# Fitting a minibinder to a HIT domain-containing protein

A proline sits in a surface loop of the target, a HIT domain-containing protein, offering a binder both a nonpolar ring and a backbone carbonyl that can accept a hydrogen bond. Beside it lies a hydrophobic patch bordered by charged residues.

Target sequence: MENSCLFCRIVSGEIPATVVHRTETTVAFRDIDPKAPTHVLVIPVAHHADVVALAADPSAAADVLATAAAVAEKEGLTGGFRLIFNTGRDSGQEVFHVHAHVLGGTPLGPMLAGQ

Starting design, an 81-residue minibinder: SRELREFIKRAFEILRRVKKEYGLEGVRMLHAGLNKKAYYIAARFYEGEFDLIKVKKEEDIEINFRSFERELREYLEELKR

A model of the two together, with the target as the first chain:
Amino acid sequence: MENSCLFCRIVSGEIPATVVHRTETTVAFRDIDPKAPTHVLVIPVAHHADVVALAADPSAAADVLATAAAVAEKEGLTGGFRLIFNTGRDSGQEVFHVHAHVLGGTPLGPMLAGQ
Amino acid sequence: SRELREFIKRAFEILRRVKKEYGLEGVRMLHAGLNKKAYYIAARFYEGEFDLIKVKKEEDIEINFRSFERELREYLEELKR
Repeated sequence: MENSCLFCRIVSGEIPATVVHRTETTVAFRDIDPKAPTHVLVIPVAHHADVVALAADPSAAADVLATAAAVAEKEGLTGGFRLIFNTGRDSGQEVFHVHAHVLGGTPLGPMLAGQ
Repeated sequence: SRELREFIKRAFEILRRVKKEYGLEGVRMLHAGLNKKAYYIAARFYEGEFDLIKVKKEEDIEINFRSFERELREYLEELKR
């Protein structure tokens, strides 16, 4: 656990979040500025900076995907959903504890704006 | 929750106003949460680490918004030093 990491402090419970799913290895909580009717962040309990680091921990990577799937089911995303990892500055990553965005509950439009 | 969503909306409004007043460009709210005792706002100022503002929760929600603005302004005044 990293003391300076915002998401590690959410994992520990020091900073409250709207948690919608929790396992021994993952936490899923609502984004504060949702871009869709469902916008949930799925994170590993273990601190990995991005998806590149997460990929080197196969069990944590699998657990993140499993929790994302469980969230989509709980949220009733029968029409589908988008799962996004933003990696690095070009992708707009601002918190360097890997998180998967689960977006759904409405047609989501093009992959990128302005297309 | 409805309580958290209302707090977040007002916090964004306060942050935008104070940001403009202080001439800040790189301010983003990263997270917000609440428990029975307090509201928590995590924001990044410039390219630095996030900063956490904790506001003790009172029954009158307007007191909570005033407290958030006061804590934010005090924090920004310290950064100018």

All structures and binding effects described here come from a structure prediction model, not from experiments.

At the start, strand 1 of the binder places H31 among target L6, I10, A17 and F29, with a hydrogen bond to the backbone of the proline, target P16. Binder N35 and Y40 rest against that proline, while binder I8 and M29 meet target I32. Salt bridges join binder R28 to target E94 and binder E47 to target R89.

Each round applies a pair of substitutions to the current lead, the best design up to that point. Target residues are always labeled as such, and all others belong to the binder.

## The edge facing target R89 and E94

Round 1 makes E47->D + E59->D, and the variant ranks higher than the starting design. Both loop residues keep their negative charge but shorten by a methylene group. The salt bridge from E47 to target R89 disappears, and D47 finds no lasting partner on the target. Position 59 has none before or after. The contacts do not explain the gain, though they suggest that this bridge is dispensable. Both substitutions are carried forward.

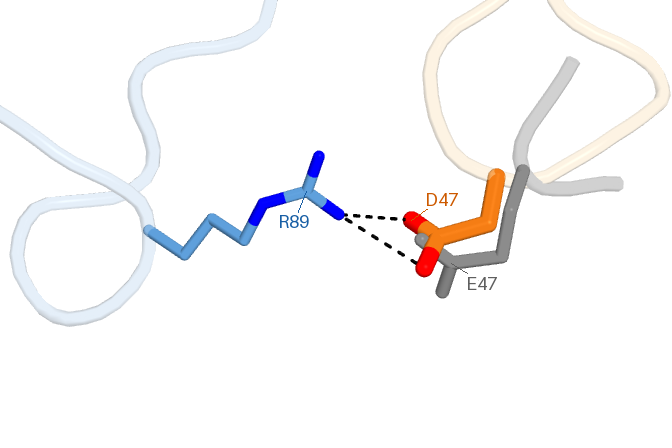
E47->D is shown near target R89, with the old side chain in gray, the new one in orange and the target residue in blue. Dashes in these pictures mark polar contacts in a single prediction; some don't hold up in repeat predictions, and the text doesn't count them.

In round 2, R44->Q + F45->Y comes out ahead in the prediction. R44, on strand 2, initially hydrogen-bonds to the backbone of target E94 and forms a salt bridge with that residue in the current lead. The shorter, neutral glutamine only grazes it, and neither aromatic residue at position 45 engages the target consistently. Exposed ion pairs often contribute little because water competes for both charges, which may make the loss affordable but does not account for the improvement. This variant becomes the current lead.

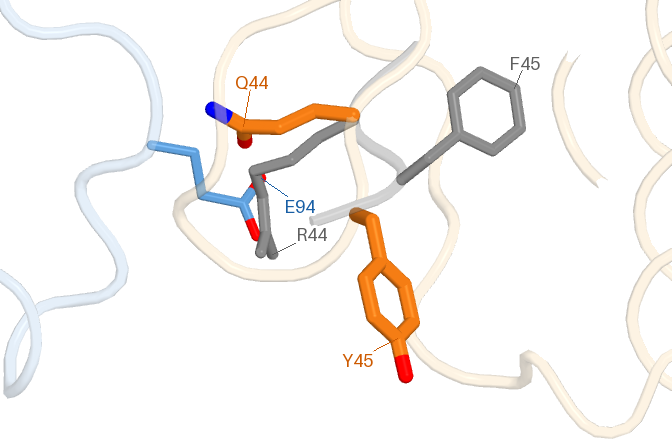
R44->Q + F45->Y is shown with target E94.

## The hydrophobic patch and its borders

Round 3 tries F12->M + H31->N, which is strongly disfavored by the calculation. In the current lead, F12 on helix 1 lies against target I32 and D33, while H31 combines contact with the hydrophobic patch and a hydrogen bond to target P16. The variant cannot be placed reliably, so its contacts are unknown. Asparagine can form hydrogen bonds but may lack the reach and ring surface needed here, although its effect cannot be separated from that of M12.

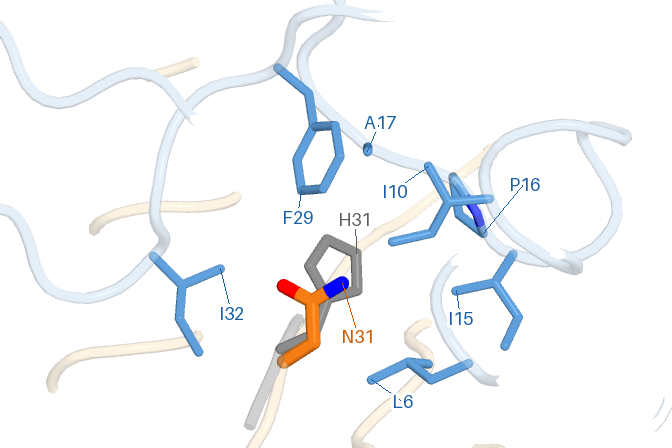
H31->N appears among target L6, I10, P16, A17 and F29.

With F12->K + F50->P, round 4 scores below the current lead. K12 trades the phenyl ring's contact with target I32 and D33 for a salt bridge to target D33. In a binder loop, F50 leans on target L6 and R9, whereas proline holds no contact there. The new charge pair plausibly fails to repay the lost aromatic surface, and proline may also restrict the loop's shape.

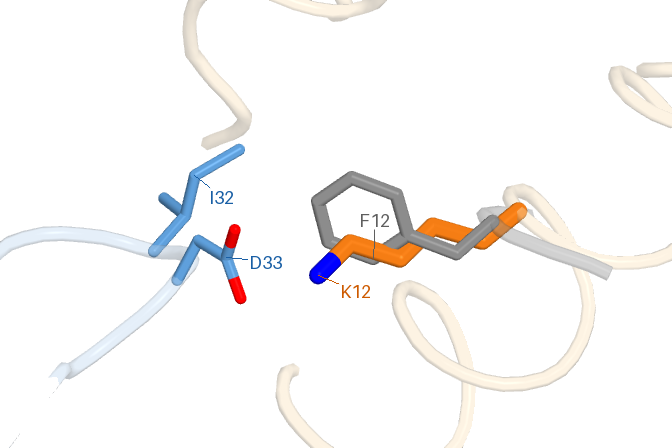
F12->K is drawn beside target I32 and D33.

Round 5 brings H31->I + G33->A to strand 1 and ranks far lower. No dependable complex emerges. Isoleucine is hydrophobic like the patch around H31, but its side chain cannot hydrogen-bond to the backbone of target P16. Alanine adds a methyl group where G33 just skims that proline. A missing hydrogen bond, crowding or both could be responsible.

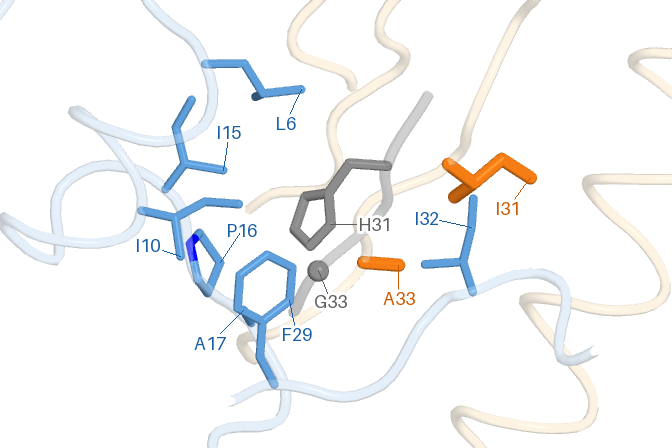
H31->I + G33->A is overlaid on the current lead's pose, with target L6, I10, P16, A17 and F29.

## The sheet over target P16

Round 6, G33->V + L34->I, falls far behind in the prediction. Both original residues make only glancing contact with target P16, yet the variant has no trustworthy placement. Light contact need not mean spare room: glycine may let the strand approach closely precisely because it has no side chain. The altered branching at position 34 could also matter.

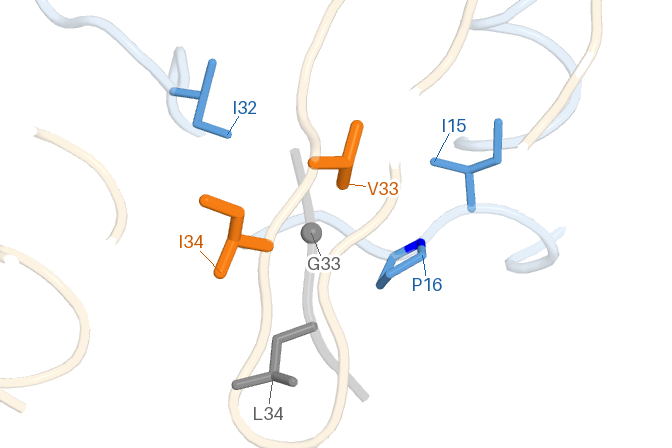
G33->V + L34->I is shown near target I15, P16 and I32.

G33->L + Y40->L, in round 7, scores far below the current lead. Y40 normally reaches from strand 2 to rest on target P16, and aromatic rings are good partners for proline, whose ring hydrogens interact favorably with an aromatic face. Leucine removes that face at position 40 and adds bulk at position 33. Either could disturb the fit, but the modeled arrangement is too uncertain to tell.

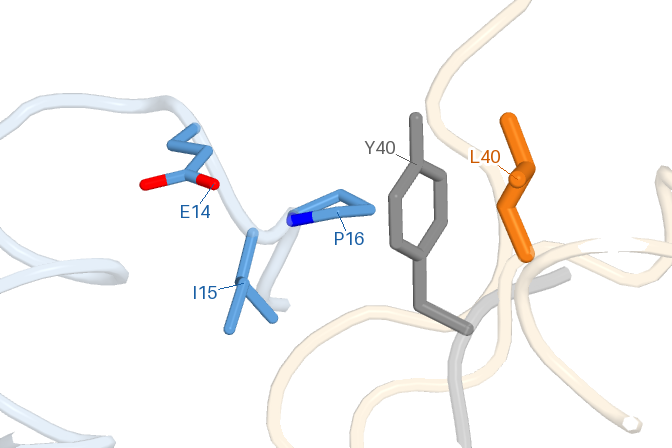
Y40->L is superimposed on the current lead's pose beside target E14, I15 and P16.

Round 8 pairs G33->M + Y40->F, and the calculation disfavors it heavily. Again the binder finds no convincing position. Phenylalanine preserves the ring that meets target P16 and loses only the hydroxyl, so suspicion falls more naturally on the long side chain replacing glycine. That remains an inference, since Y40->F is not tested alone.

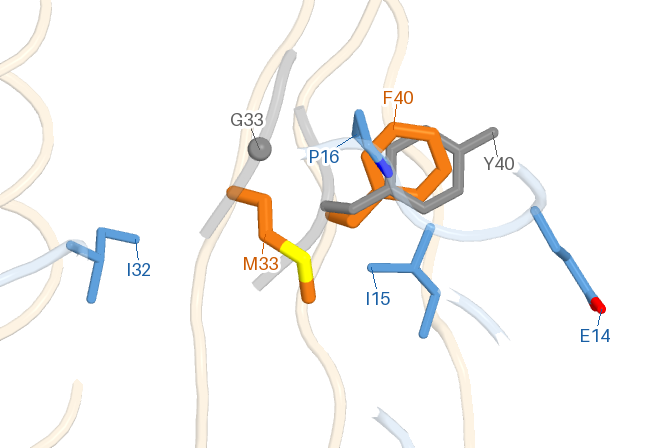
G33->M + Y40->F appears with target E14, I15, P16 and I32.

In round 9, L30->I + Y40->R is predicted to bind much more weakly. L30, on strand 1, contacts target L6 and E94 in the current lead, and isoleucine moves its branch point next to the backbone. Arginine puts a flexible, charged chain where tyrosine covers target P16. With no reliable structure for the complex, either change could be at fault.

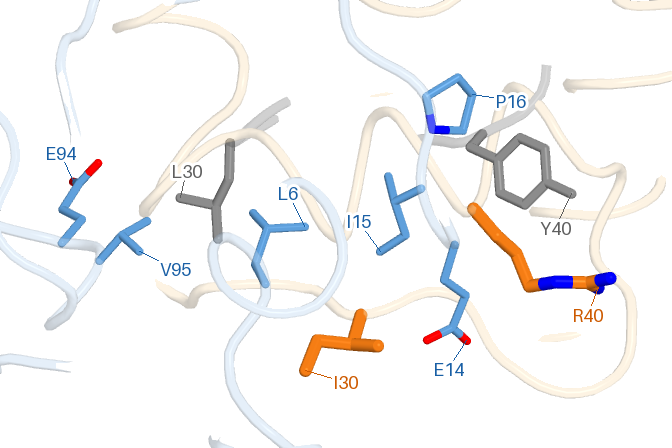
L30->I + Y40->R is laid over the current lead's pose, near target L6, P16, E94 and V95.

Round 10 combines L30->I + G33->I and ranks much lower. The model cannot settle how this variant meets the target. Both positions now carry branched side chains crowded close to the backbone, one near target L6 and E94 and the other near target P16. The result fits a need for glycine at position 33, but L30->I also occurs in the previous round and may carry its own cost.

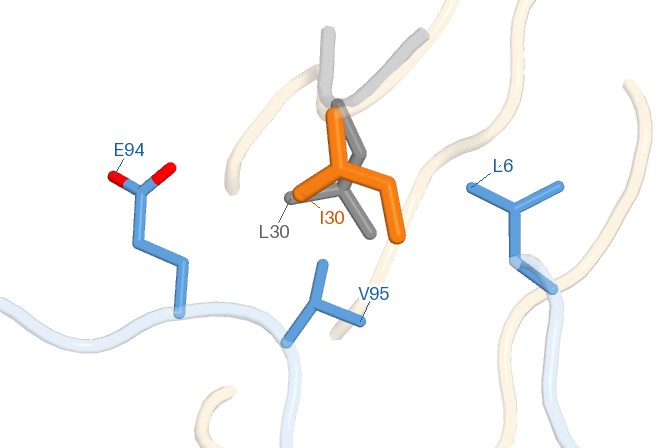
L30->I is shown with target L6, E94 and V95.

## Strand 1 and its neighbors around target P16 and I32

Round 11 introduces H31->Y + A32->L, which comes out far behind in the prediction. Y31 keeps histidine's contacts, including the hydrogen bond to target P16, and adds packing against target I15, P16 and I32. L32 presses against target I32, where alanine only brushes target P16 and I32. Along the strand, however, M29 loses target I32 and L30 loses target L6. The larger pair may wedge its neighbors away from the surface, a reminder that added contacts at one position can accompany a poorer fit overall.

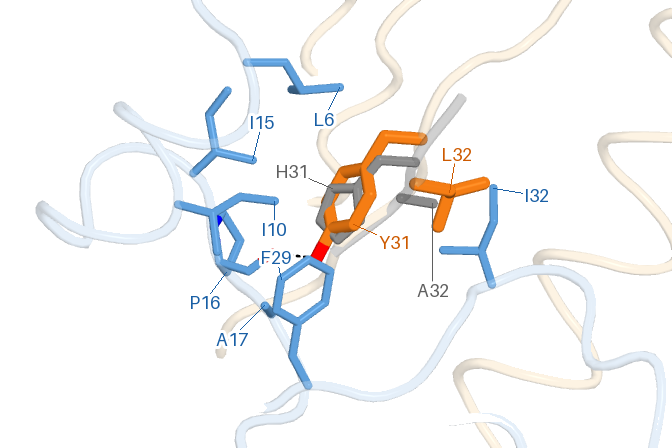
H31->Y + A32->L is drawn among target L6, I10, I15, P16, A17, F29 and I32.

The calculation strongly disfavors round 12, F12->M + Y40->N. The substitutions remove one aromatic ring from target I32 and D33 and another from target P16, and the resulting complex is too doubtful to interpret. Small, polar asparagine probably covers proline poorly, though methionine may also be an inadequate stand-in for F12.

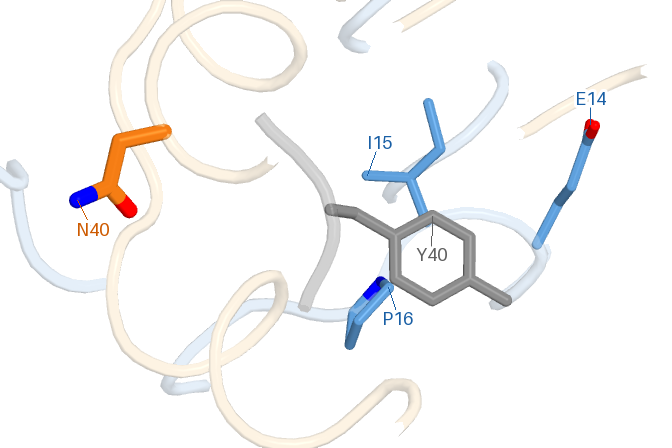
Y40->N is placed on the current lead's pose next to target E14, I15 and P16.

Round 13, R28->Y + G33->V, scores far below the current lead. R28 on strand 1 both lies along target E94 and forms a salt bridge with it, a charge pairing that tyrosine cannot supply. The variant has no credible docked arrangement. Because G33->V also accompanies a large drop in round 6, this round says little about R28 itself.

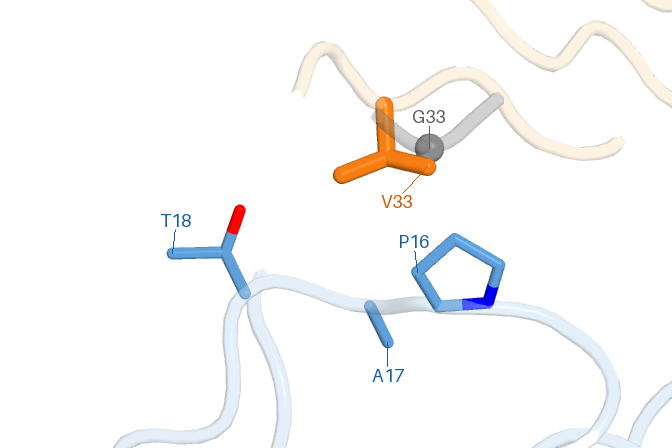
G33->V is shown beside target P16, A17 and T18.

For round 14, I8->M + N35->V ranks lower. On helix 1, I8 sits against target I32, which methionine only just reaches. Valine at position 35 likewise retains only a trace of asparagine's contact with target P16. Elsewhere F50 gains target I15, but M29 loses target I32. Looser packing around target I32 and P16 is a reasonable explanation, even though both new side chains are hydrophobic.

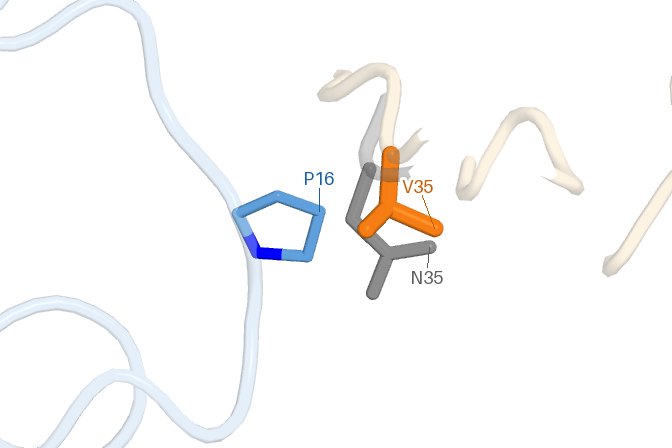
N35->V appears next to target P16.

## The loop after strand 2 and its surroundings

Round 15 makes R28->M + F50->Y, and predicted binding is much weaker. No well-defined complex is available to inspect. Methionine keeps a long side chain but cannot form the salt bridge to target E94, while tyrosine adds a hydroxyl to the ring that meets target L6 and R9. Lost charge pairing would fit both replacements of R28, but a poorly accommodated hydroxyl is also possible.

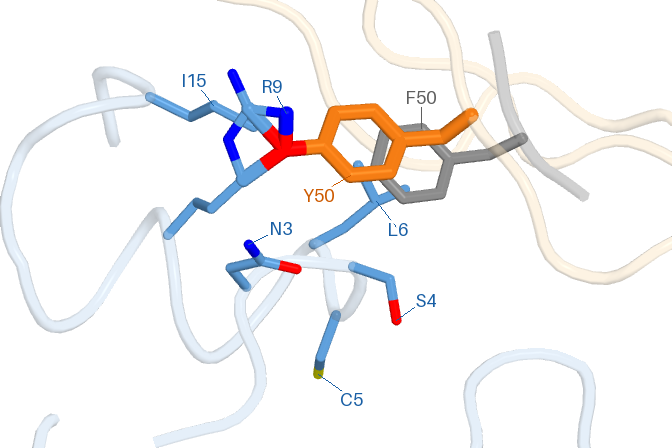
F50->Y is shown with target S4, L6, R9 and I15.

In round 16, Y46->E + F65->L is favored by the calculation. Neither loop position 46 nor position 65 on helix 2 has a persistent target contact, before or after. An effect on the binder's own fold or charge is conceivable, but the contacts offer no explanation. Both substitutions are kept.

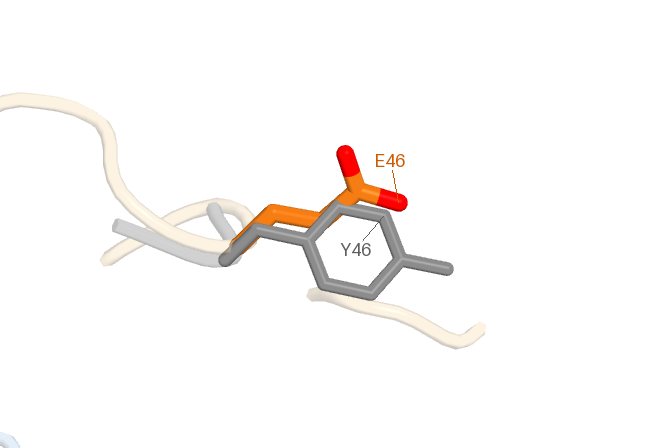
Y46->E is shown with no target residue close enough to draw.

## The interface as a whole

The best design is the round 16 variant, which ranks far higher than the start and has a confidently predicted interface. It carries R44->Q + F45->Y + Y46->E + E47->D + E59->D + F65->L.

Final sequence: SRELREFIKRAFEILRRVKKEYGLEGVRMLHAGLNKKAYYIAAQYEDGEFDLIKVKKEDDIEINLRSFERELREYLEELKR

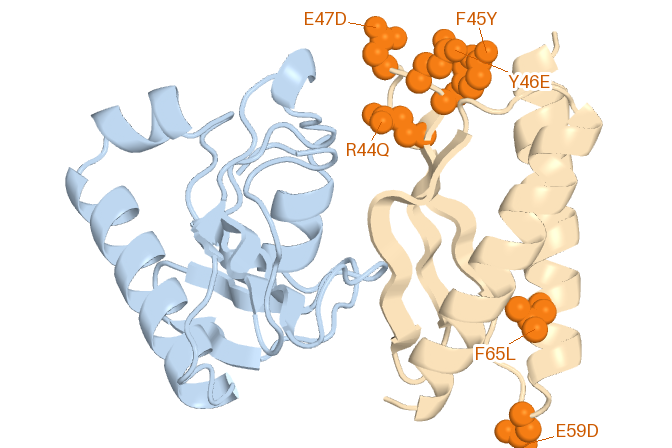
The final complex shows the target in pale blue and the binder in pale orange, with side chains that differ from the start as orange spheres.

The gains all come from outside the central contacts, and because substitutions come in pairs, preferences at single positions remain inferences. At the center, the predictions favor histidine at position 31, a compact ring that meets target I10, A17 and F29 while hydrogen-bonding to the backbone of target P16. Around that proline they favor glycine at 33, asparagine at 35 and tyrosine at 40.

The favored surroundings are mostly nonpolar: I8, F12 and M29 against target I32; L30, A42 and F50 against target L6; and L52 against target I15. Positively charged R28 keeps its salt bridge to target E94, whereas the bridges from positions 44 and 47 appear expendable.

The predictions argue against adding a side chain at position 33, enlarging positions 31 and 32 together, or replacing the aromatic residues at 12, 40 and 50. They favor preserving the close fit of the sheet over target P16 and the hydrophobic patch, with changes confined to the margins of the interface and beyond.